# Tuning a nanobody against a cyanobacterial DUF2605 protein

The surface this nanobody covers is a mostly helical face of a DUF2605 domain-containing protein from Cyanophyceae, where aromatic and aliphatic side chains lie among charged ones. All structures and binding effects described here are computed, not measured.

Target sequence: MNNSELLKQVLDPLLEDYHYWFDRSQELLESGPLEVISAADQSQLLAQVRDAQAELRAAESLYRLSENEVGIDPKLMAKWHRLLMACADLGLKYRQHRYPAE

Starting nanobody: QVQLQESGGGSVQAGGSLRLSCVASGSISSIDIMDWYRQAPGKQRELVAGISKTGIASYGDFVKGRFTISRDNAKNTVYLQMDSLKPEDTAVYYCAASNDFALSEGALYWGHGTQVTVSS

Co-folded model of the target and the binder:
Amino acid sequence: MNNSELLKQVLDPLLEDYHYWFDRSQELLESGPLEVISAADQSQLLAQVRDAQAELRAAESLYRLSENEVGIDPKLMAKWHRLLMACADLGLKYRQHRYPAE
Amino acid sequence: QVQLQESGGGSVQAGGSLRLSCVASGSISSIDIMDWYRQAPGKQRELVAGISKTGIASYGDFVKGRFTISRDNAKNTVYLQMDSLKPEDTAVYYCAASNDFALSEGALYWGHGTQVTVSS
């Protein structure tokens, strides 16, 4: 397996997940005021998600232009990961609020 | 449909550790999130941790720092490493699967549960 094929095996699933989870996070954050987060924090998080989506599209374009031979900056991916962890934490709180134990 | 099977529960002294496992089988391509929930007798079920198929993890505030969720996609298995256990961690721990962190309708599938008992 050459470098391009190895990067595709690792990065393509991650890029697909970043797109999916940022899109789902945007949908939640745009759905209206959430009970589990302040309006100010919700607005800030939505802005961060939108910025990350733009960064992701740009980084993915460069990755594809290199024919998958040049990866994506690990520091940028770490930033996206931390943001998605914040969104996942919000999702946990939201589910716990809506689906308390019987 | 998806079947979830927990294992790894048991009894330990306070300060001890346990590692729970959850194996998923069936139509697992539809599952994006694997969660651990717990329910103590007489208490409401609470969400402990969740992990996406690429390893993005989240934790309830009460367990962050002590527990670690991880995933082995080759084995379709999710783990919960529980360290520094306290008596209040005593509960039945359930594996759950869903398709979304965010506006989730809740877990789509549930395991049978595994008992964790922590004695002082």

Numbering runs sequentially along each chain, not by an antibody scheme. At the start, the target's W21 meets the binder's I33, S52 and F101, while the target's R24 and R95 form salt bridges with the binder's D100 and D35, respectively. Each variant is made from the running best and compared with it.

## Variant 1: G106L

Q: What does G106L do in CDR3?

A: It is predicted to weaken binding. The binder's G106 only grazes the target's Y99, and the leucine variant has no reliable pose. The loop may need glycine's flexibility, so the starting design remains the running best.

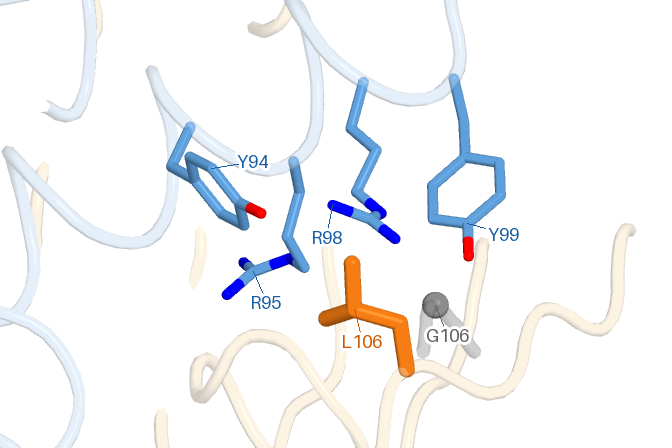
G106L near the target's Y94, R95, R98 and Y99, with the old side chain gray, the new one orange and target residues blue. Only one of the repeated predictions is pictured each time, with dashes for its possible hydrogen bonds; the text counts only contacts that most of the models share.

## Variant 2: S58H

Q: How does S58H fare in CDR2?

A: Predicted affinity falls, and serine stays. It lies against the target's A88, D89 and L92 and hydrogen-bonds to the D89 backbone. Histidine may fit that spot poorly, though its placement is uncertain.

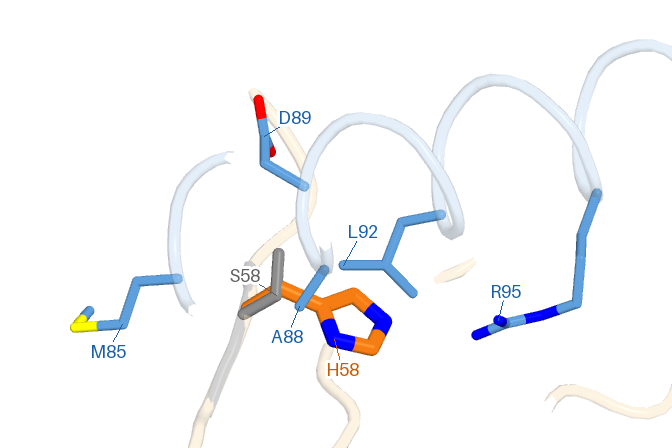
S58H laid onto the earlier pose, with the target's A88, D89 and L92.

## Variant 3: A57F

Q: What happens with A57F, one position earlier in CDR2?

A: The modelled interaction gets weaker, so the change is dropped. Alanine only brushes the target's M85. A phenyl ring could in principle pack against methionine, but no dependable pose shows it doing so.

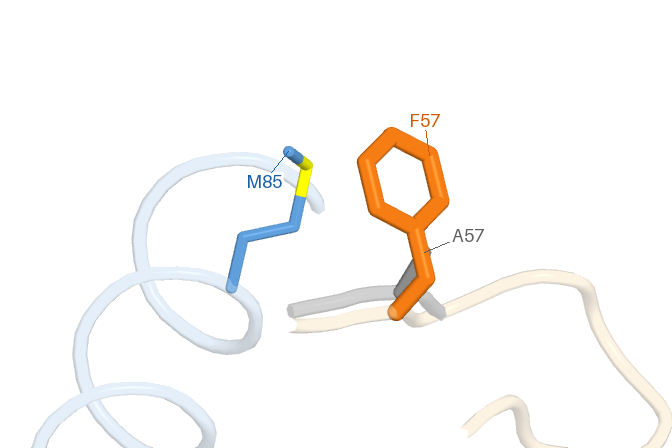
A57F beside the target's M85.

## Variant 4: D100W/A102T

Q: How does CDR3 respond to D100W/A102T?

A: Predicted binding is reduced, and neither change is kept. The binder's D100 pairs with the target's R24, and A102 rests on the target's L28. Tryptophan cannot make that salt bridge, and threonine brings a hydroxyl toward a hydrophobic neighbor. With the new pose unresolved, either could be responsible.

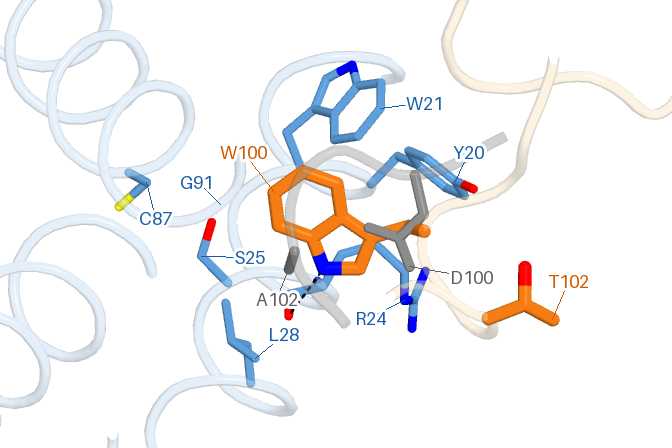
D100W/A102T near the target's W21, R24 and L28.

## Variant 5: D35E

Q: What is the effect of D35E in CDR1?

A: This variant is inferior by the score, so aspartate remains. D35 forms a salt bridge with the target's R95. Glutamate keeps the charge but adds a methylene, and the complex is no longer modelled with confidence. The pairing may depend on reach as well as charge.

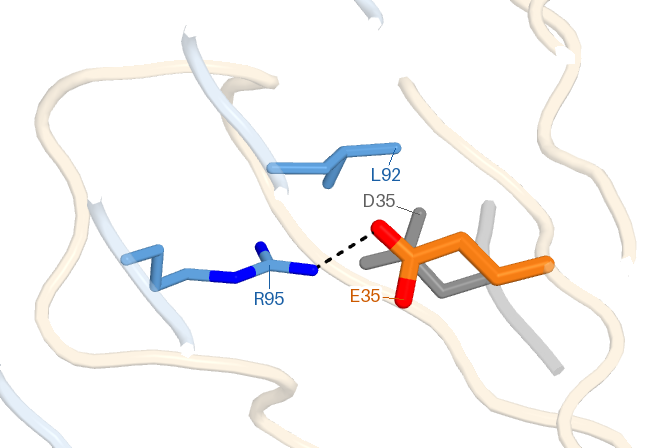
D35E with the target's L92 and R95.

## Variant 6: D32N

Q: And D32N, also in CDR1?

A: Predicted affinity falls, and the change is set aside. D32 sits at the fringe of the target's Y20 and W21. Asparagine has a similar shape without the charge, but its pose is uncertain, and such faint contacts do not explain the loss.

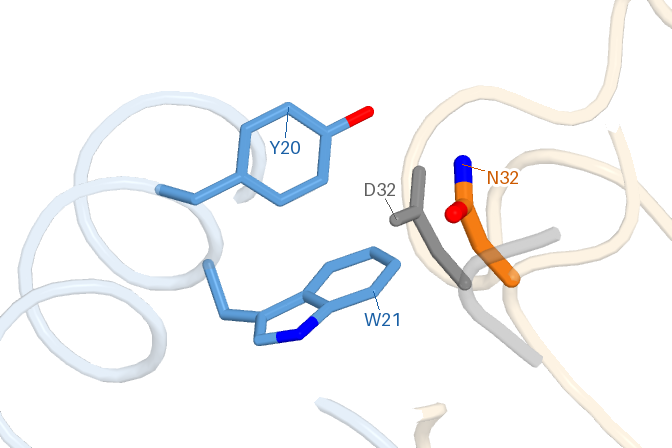
D32N beside the target's Y20 and W21.

## Variant 7: D100L/A102I

Q: What comes of the aliphatic pair D100L/A102I in CDR3?

A: It is predicted to weaken binding and is discarded. Isoleucine might seem to suit the target's L28, where alanine packs, but no trustworthy pose emerges. As in variant 4, the acid facing the target's R24 disappears while position 102 grows, so the two effects cannot be separated.

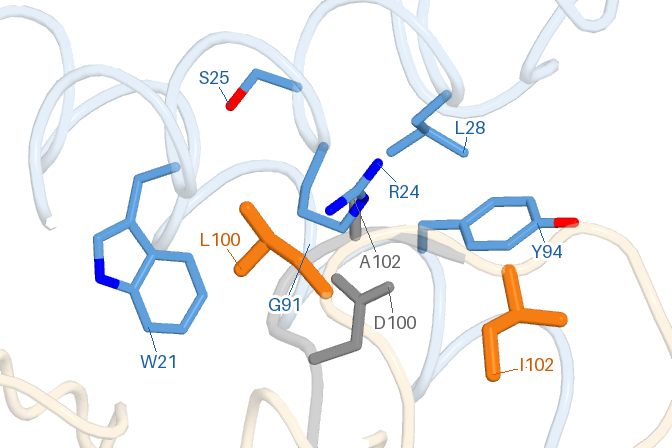
D100L/A102I near the target's R24, S25 and L28.

## Variant 8: N99P

Q: What does N99P do to CDR3?

A: The modelled interaction gets weaker, and asparagine stays. The binder's N99 has only a glancing contact with the target's Y20. Proline restricts the backbone and removes an amide hydrogen, which might disturb the loop, although the model is too uncertain to show this.

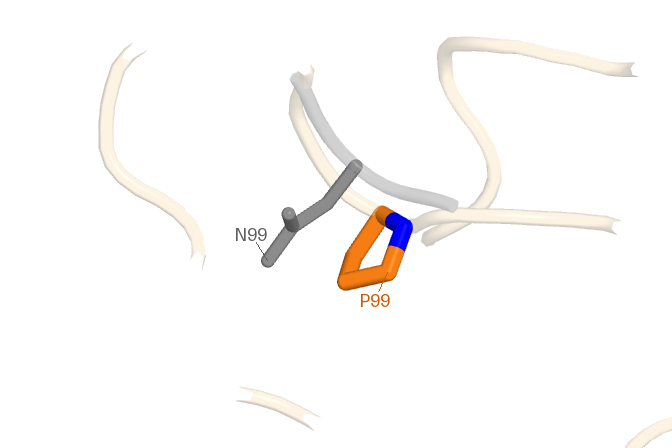
N99P laid onto the earlier pose, with no target residue close enough to be drawn.

## Variant 9: S58M/L103F

Q: How does S58M/L103F, spanning CDR2 and CDR3, compare?

A: Predicted binding is reduced, leaving the starting design as the running best. Methionine removes the hydroxyl beside the target's D89, while phenylalanine replaces a leucine lying against the target's L28 and Y94. Both add bulk at existing contacts, but without a credible pose, crowding is only a guess.

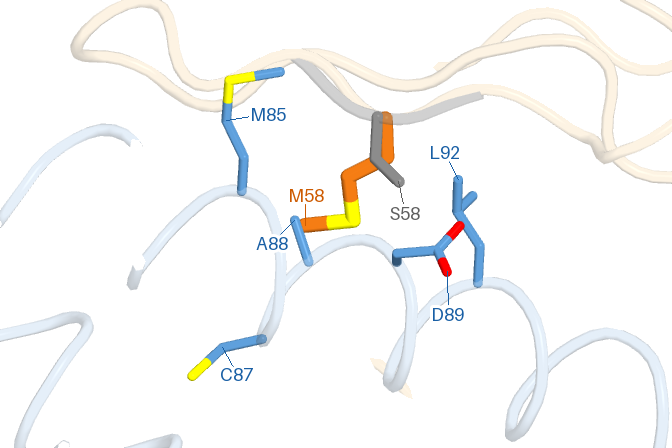
S58M laid onto the earlier pose, with the target's A88, D89 and L92.

## Variant 10: S98I

Q: What follows from S98I in CDR3?

A: Predicted affinity rises, and this becomes the running best. Serine has no consistent target contact, whereas isoleucine packs against the target's R95. Arginine's charged tip sits on a hydrocarbon stem, which plausibly suits a nonpolar neighbor.

Other contacts shift too. The binder's K53 reaches the target's Y20, the binder's F101 trades the target's A88 for R24 and L28, and the binder's L103 leaves L28.

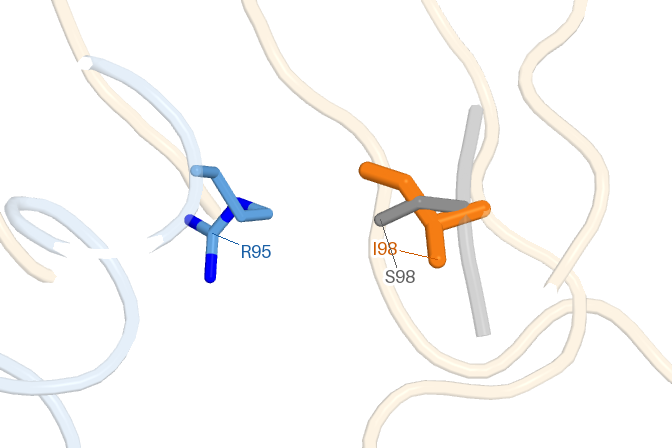
S98I beside the target's R95, with the old binder laid onto the new pose.

## Variant 11: A57W/S58F

Q: What do two aromatics, A57W/S58F, do in CDR2?

A: Predicted affinity falls sharply, and both are rejected. In the running best, A57 skims the target's M85, while S58 contacts the target's A88 and L92 and hydrogen-bonds to D89. The variant cannot be placed reliably. Together with variants 2 and 3, this suggests little room for rings here.

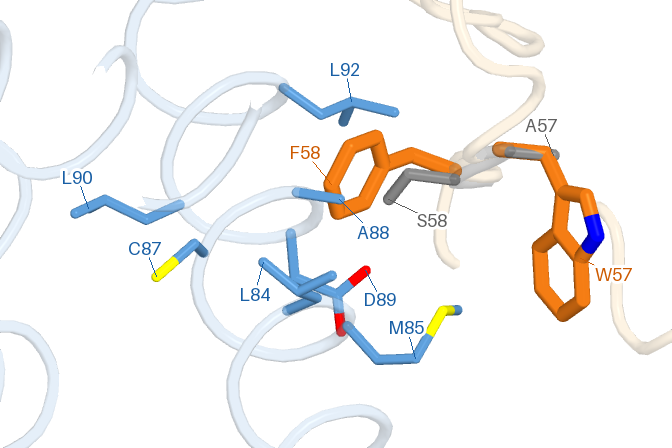
A57W/S58F laid onto the earlier pose, with the target's M85, A88, D89 and L92.

## Variant 12: S58N/S104R

Q: How does the polar pair S58N/S104R fare?

A: It is inferior by the score, so both serines remain. S58 hydrogen-bonds to the target's D89, and S104 uses its backbone to bond to the target's R98. Asparagine changes the reach of the first polar group, and arginine puts positive charge near an arginine. Either could cost something, but the pose is in doubt.

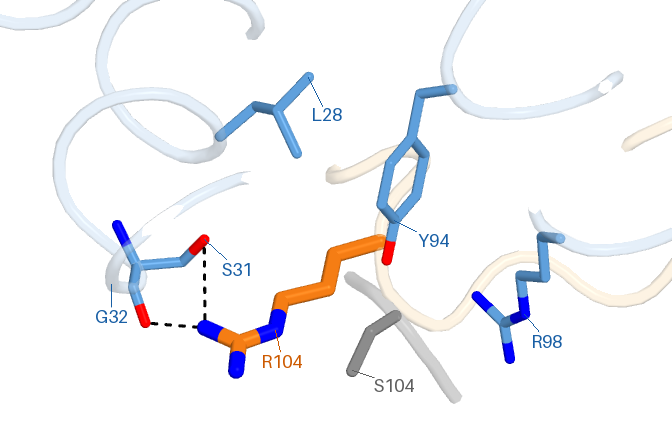
S104R near the target's L28, Y94 and R98.

## Variant 13: D32S/I33F

Q: What is the result of D32S/I33F in CDR1?

A: The modelled interaction gets much weaker, and the pair is dropped. In the running best, D32 hydrogen-bonds to the target's Y20 and I33 lies against the target's W21. Serine may miss that bond, or phenylalanine may crowd the tryptophan. No convincing pose is available to distinguish them.

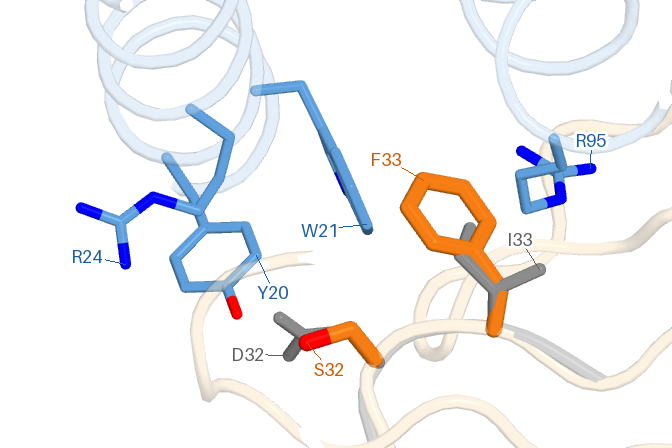
D32S/I33F laid onto the earlier pose, with the target's Y20, W21 and R24.

## Variant 14: T54V

Q: What happens when T54V swaps a hydroxyl for a methyl in CDR2?

A: Predicted binding is greatly improved, giving a new running best. Threonine touches the target's D17 and hydrogen-bonds to its W21. Valine, nearly the same shape, gives up that bond and packs against both, suggesting that nonpolar cover on this tryptophan is worth more than the hydrogen bond.

The binder's K53 also gains contact with W21, while its L47 and I56 reach the target's R95 and H81, respectively.

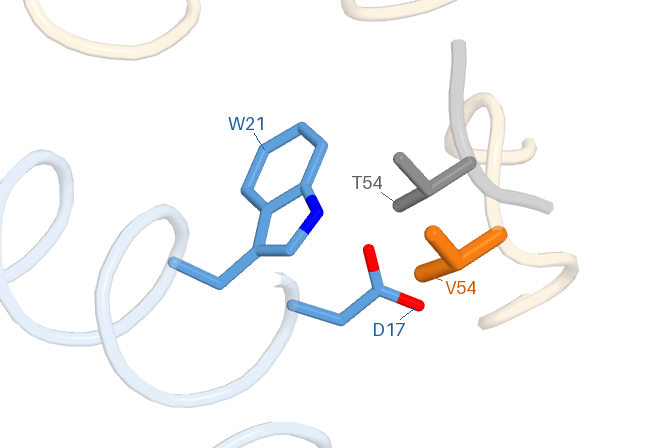
T54V with the target's D17 and W21.

## Variant 15: I98V/L108I

Q: How does I98V/L108I play out in CDR3?

A: The pair is predicted to strengthen binding, and both changes carry forward. The smaller valine preserves packing on the target's R95. I108 meets the target's Y99, where leucine has no lasting target contact, while the binder's K53 loses the target's Y20. The new contact with the tyrosine may help, but neither change is tested alone.

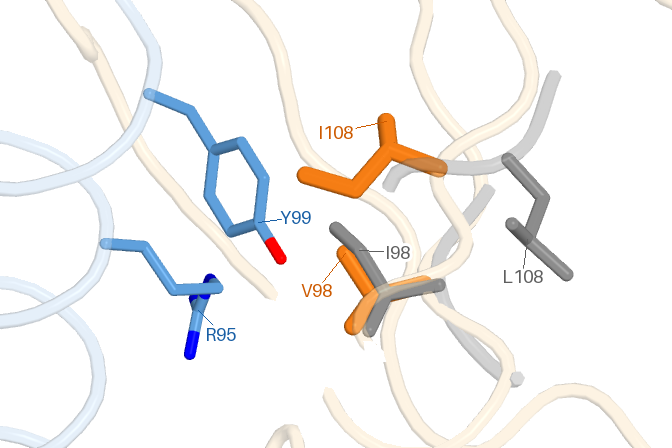
I98V/L108I with the target's R95 and Y99.

## Variant 16: S58A

Q: What does trimming the CDR2 serine with S58A do?

A: It is predicted to weaken binding substantially, so serine is retained. In the running best, S58 packs only on the target's L92, while alanine touches both A88 and L92. These contacts do not explain the drop. The hydroxyl may matter, even though it now shows no hydrogen bond to the target.

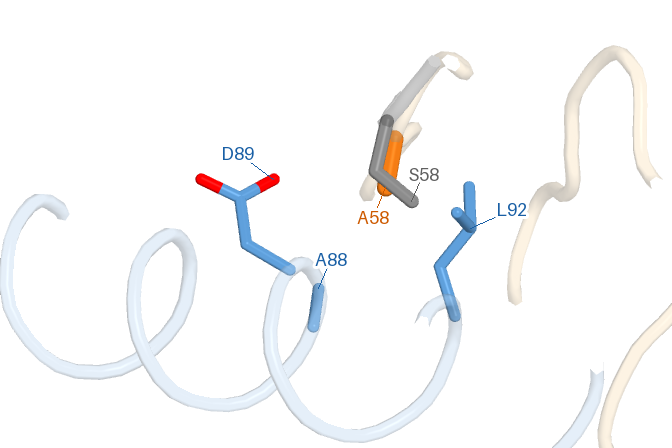
S58A with the target's A88, D89 and L92.

## Variant 17: Y59S/L103F

Q: What does Y59S/L103F do across CDR2 and CDR3?

A: Predicted binding is strongly reduced, and the running best stands. The binder's position 59 only skirts the target's L92 with either residue. At 103, leucine packs on the target's Y94 and Y99. Phenylalanine keeps Y94, exchanges Y99 for L28 and adds a backbone hydrogen bond to the target's R98.

The binder's I33 gains the target's R95, but its K53, I56 and F101 lose the target's W21, H81 and S25, respectively. This rearrangement may outweigh the gains, and either change could drive it.

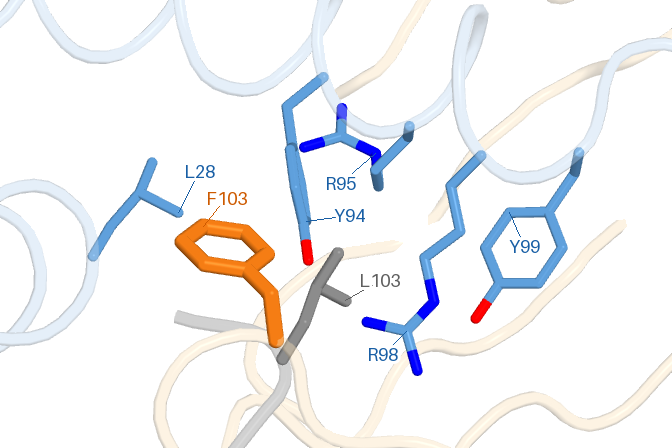
L103F with the target's L28, Y94, R98 and Y99.

## What the target wants from a binder

The best design overall is variant 15, which differs from the start by T54V/S98V/L108I. It is far superior to the start by the score, and its interface is modelled with confidence.

Final nanobody: QVQLQESGGGSVQAGGSLRLSCVASGSISSIDIMDWYRQAPGKQRELVAGISKVGIASYGDFVKGRFTISRDNAKNTVYLQMDSLKPEDTAVYYCAAVNDFALSEGAIYWGHGTQVTVSS

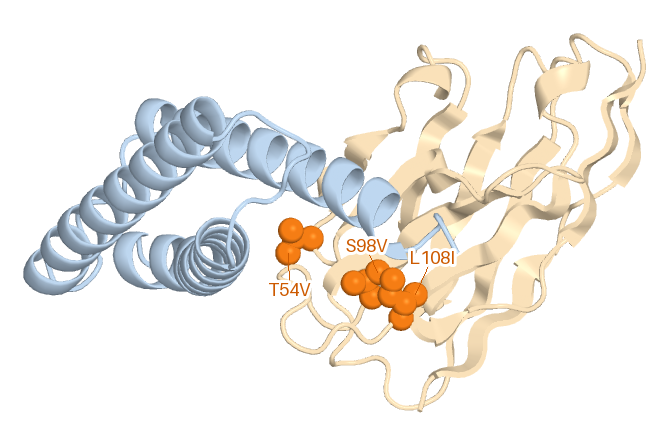
The whole final complex, with the target pale blue, the binder pale orange and side chains that differ from the start as orange spheres.

The predictions favor close packing around the target's W21, supplied by the binder's D32, I33, S52, K53, V54 and F101, with valine clearly preferred to threonine at 54. F101 also spans toward the target's L28 and A88.

They favor acids facing the target's arginines: D35 for R95, where glutamate does less well, and D100 for R24, although D100 is never changed alone. Aliphatic side chains complete the patch, with the binder's V98 and L47 on the target's R95, and its L103 and I108 on the target's Y99.

On the binder, the predictions favor keeping D32, which hydrogen-bonds to the target's Y20, along with G106 and S58, where even alanine fares poorly. They disfavor rings at 57 and 58 and proline at 99. Extra bulk at 33, 102, 103 or 104 also looks unpromising, though that evidence comes only from paired changes.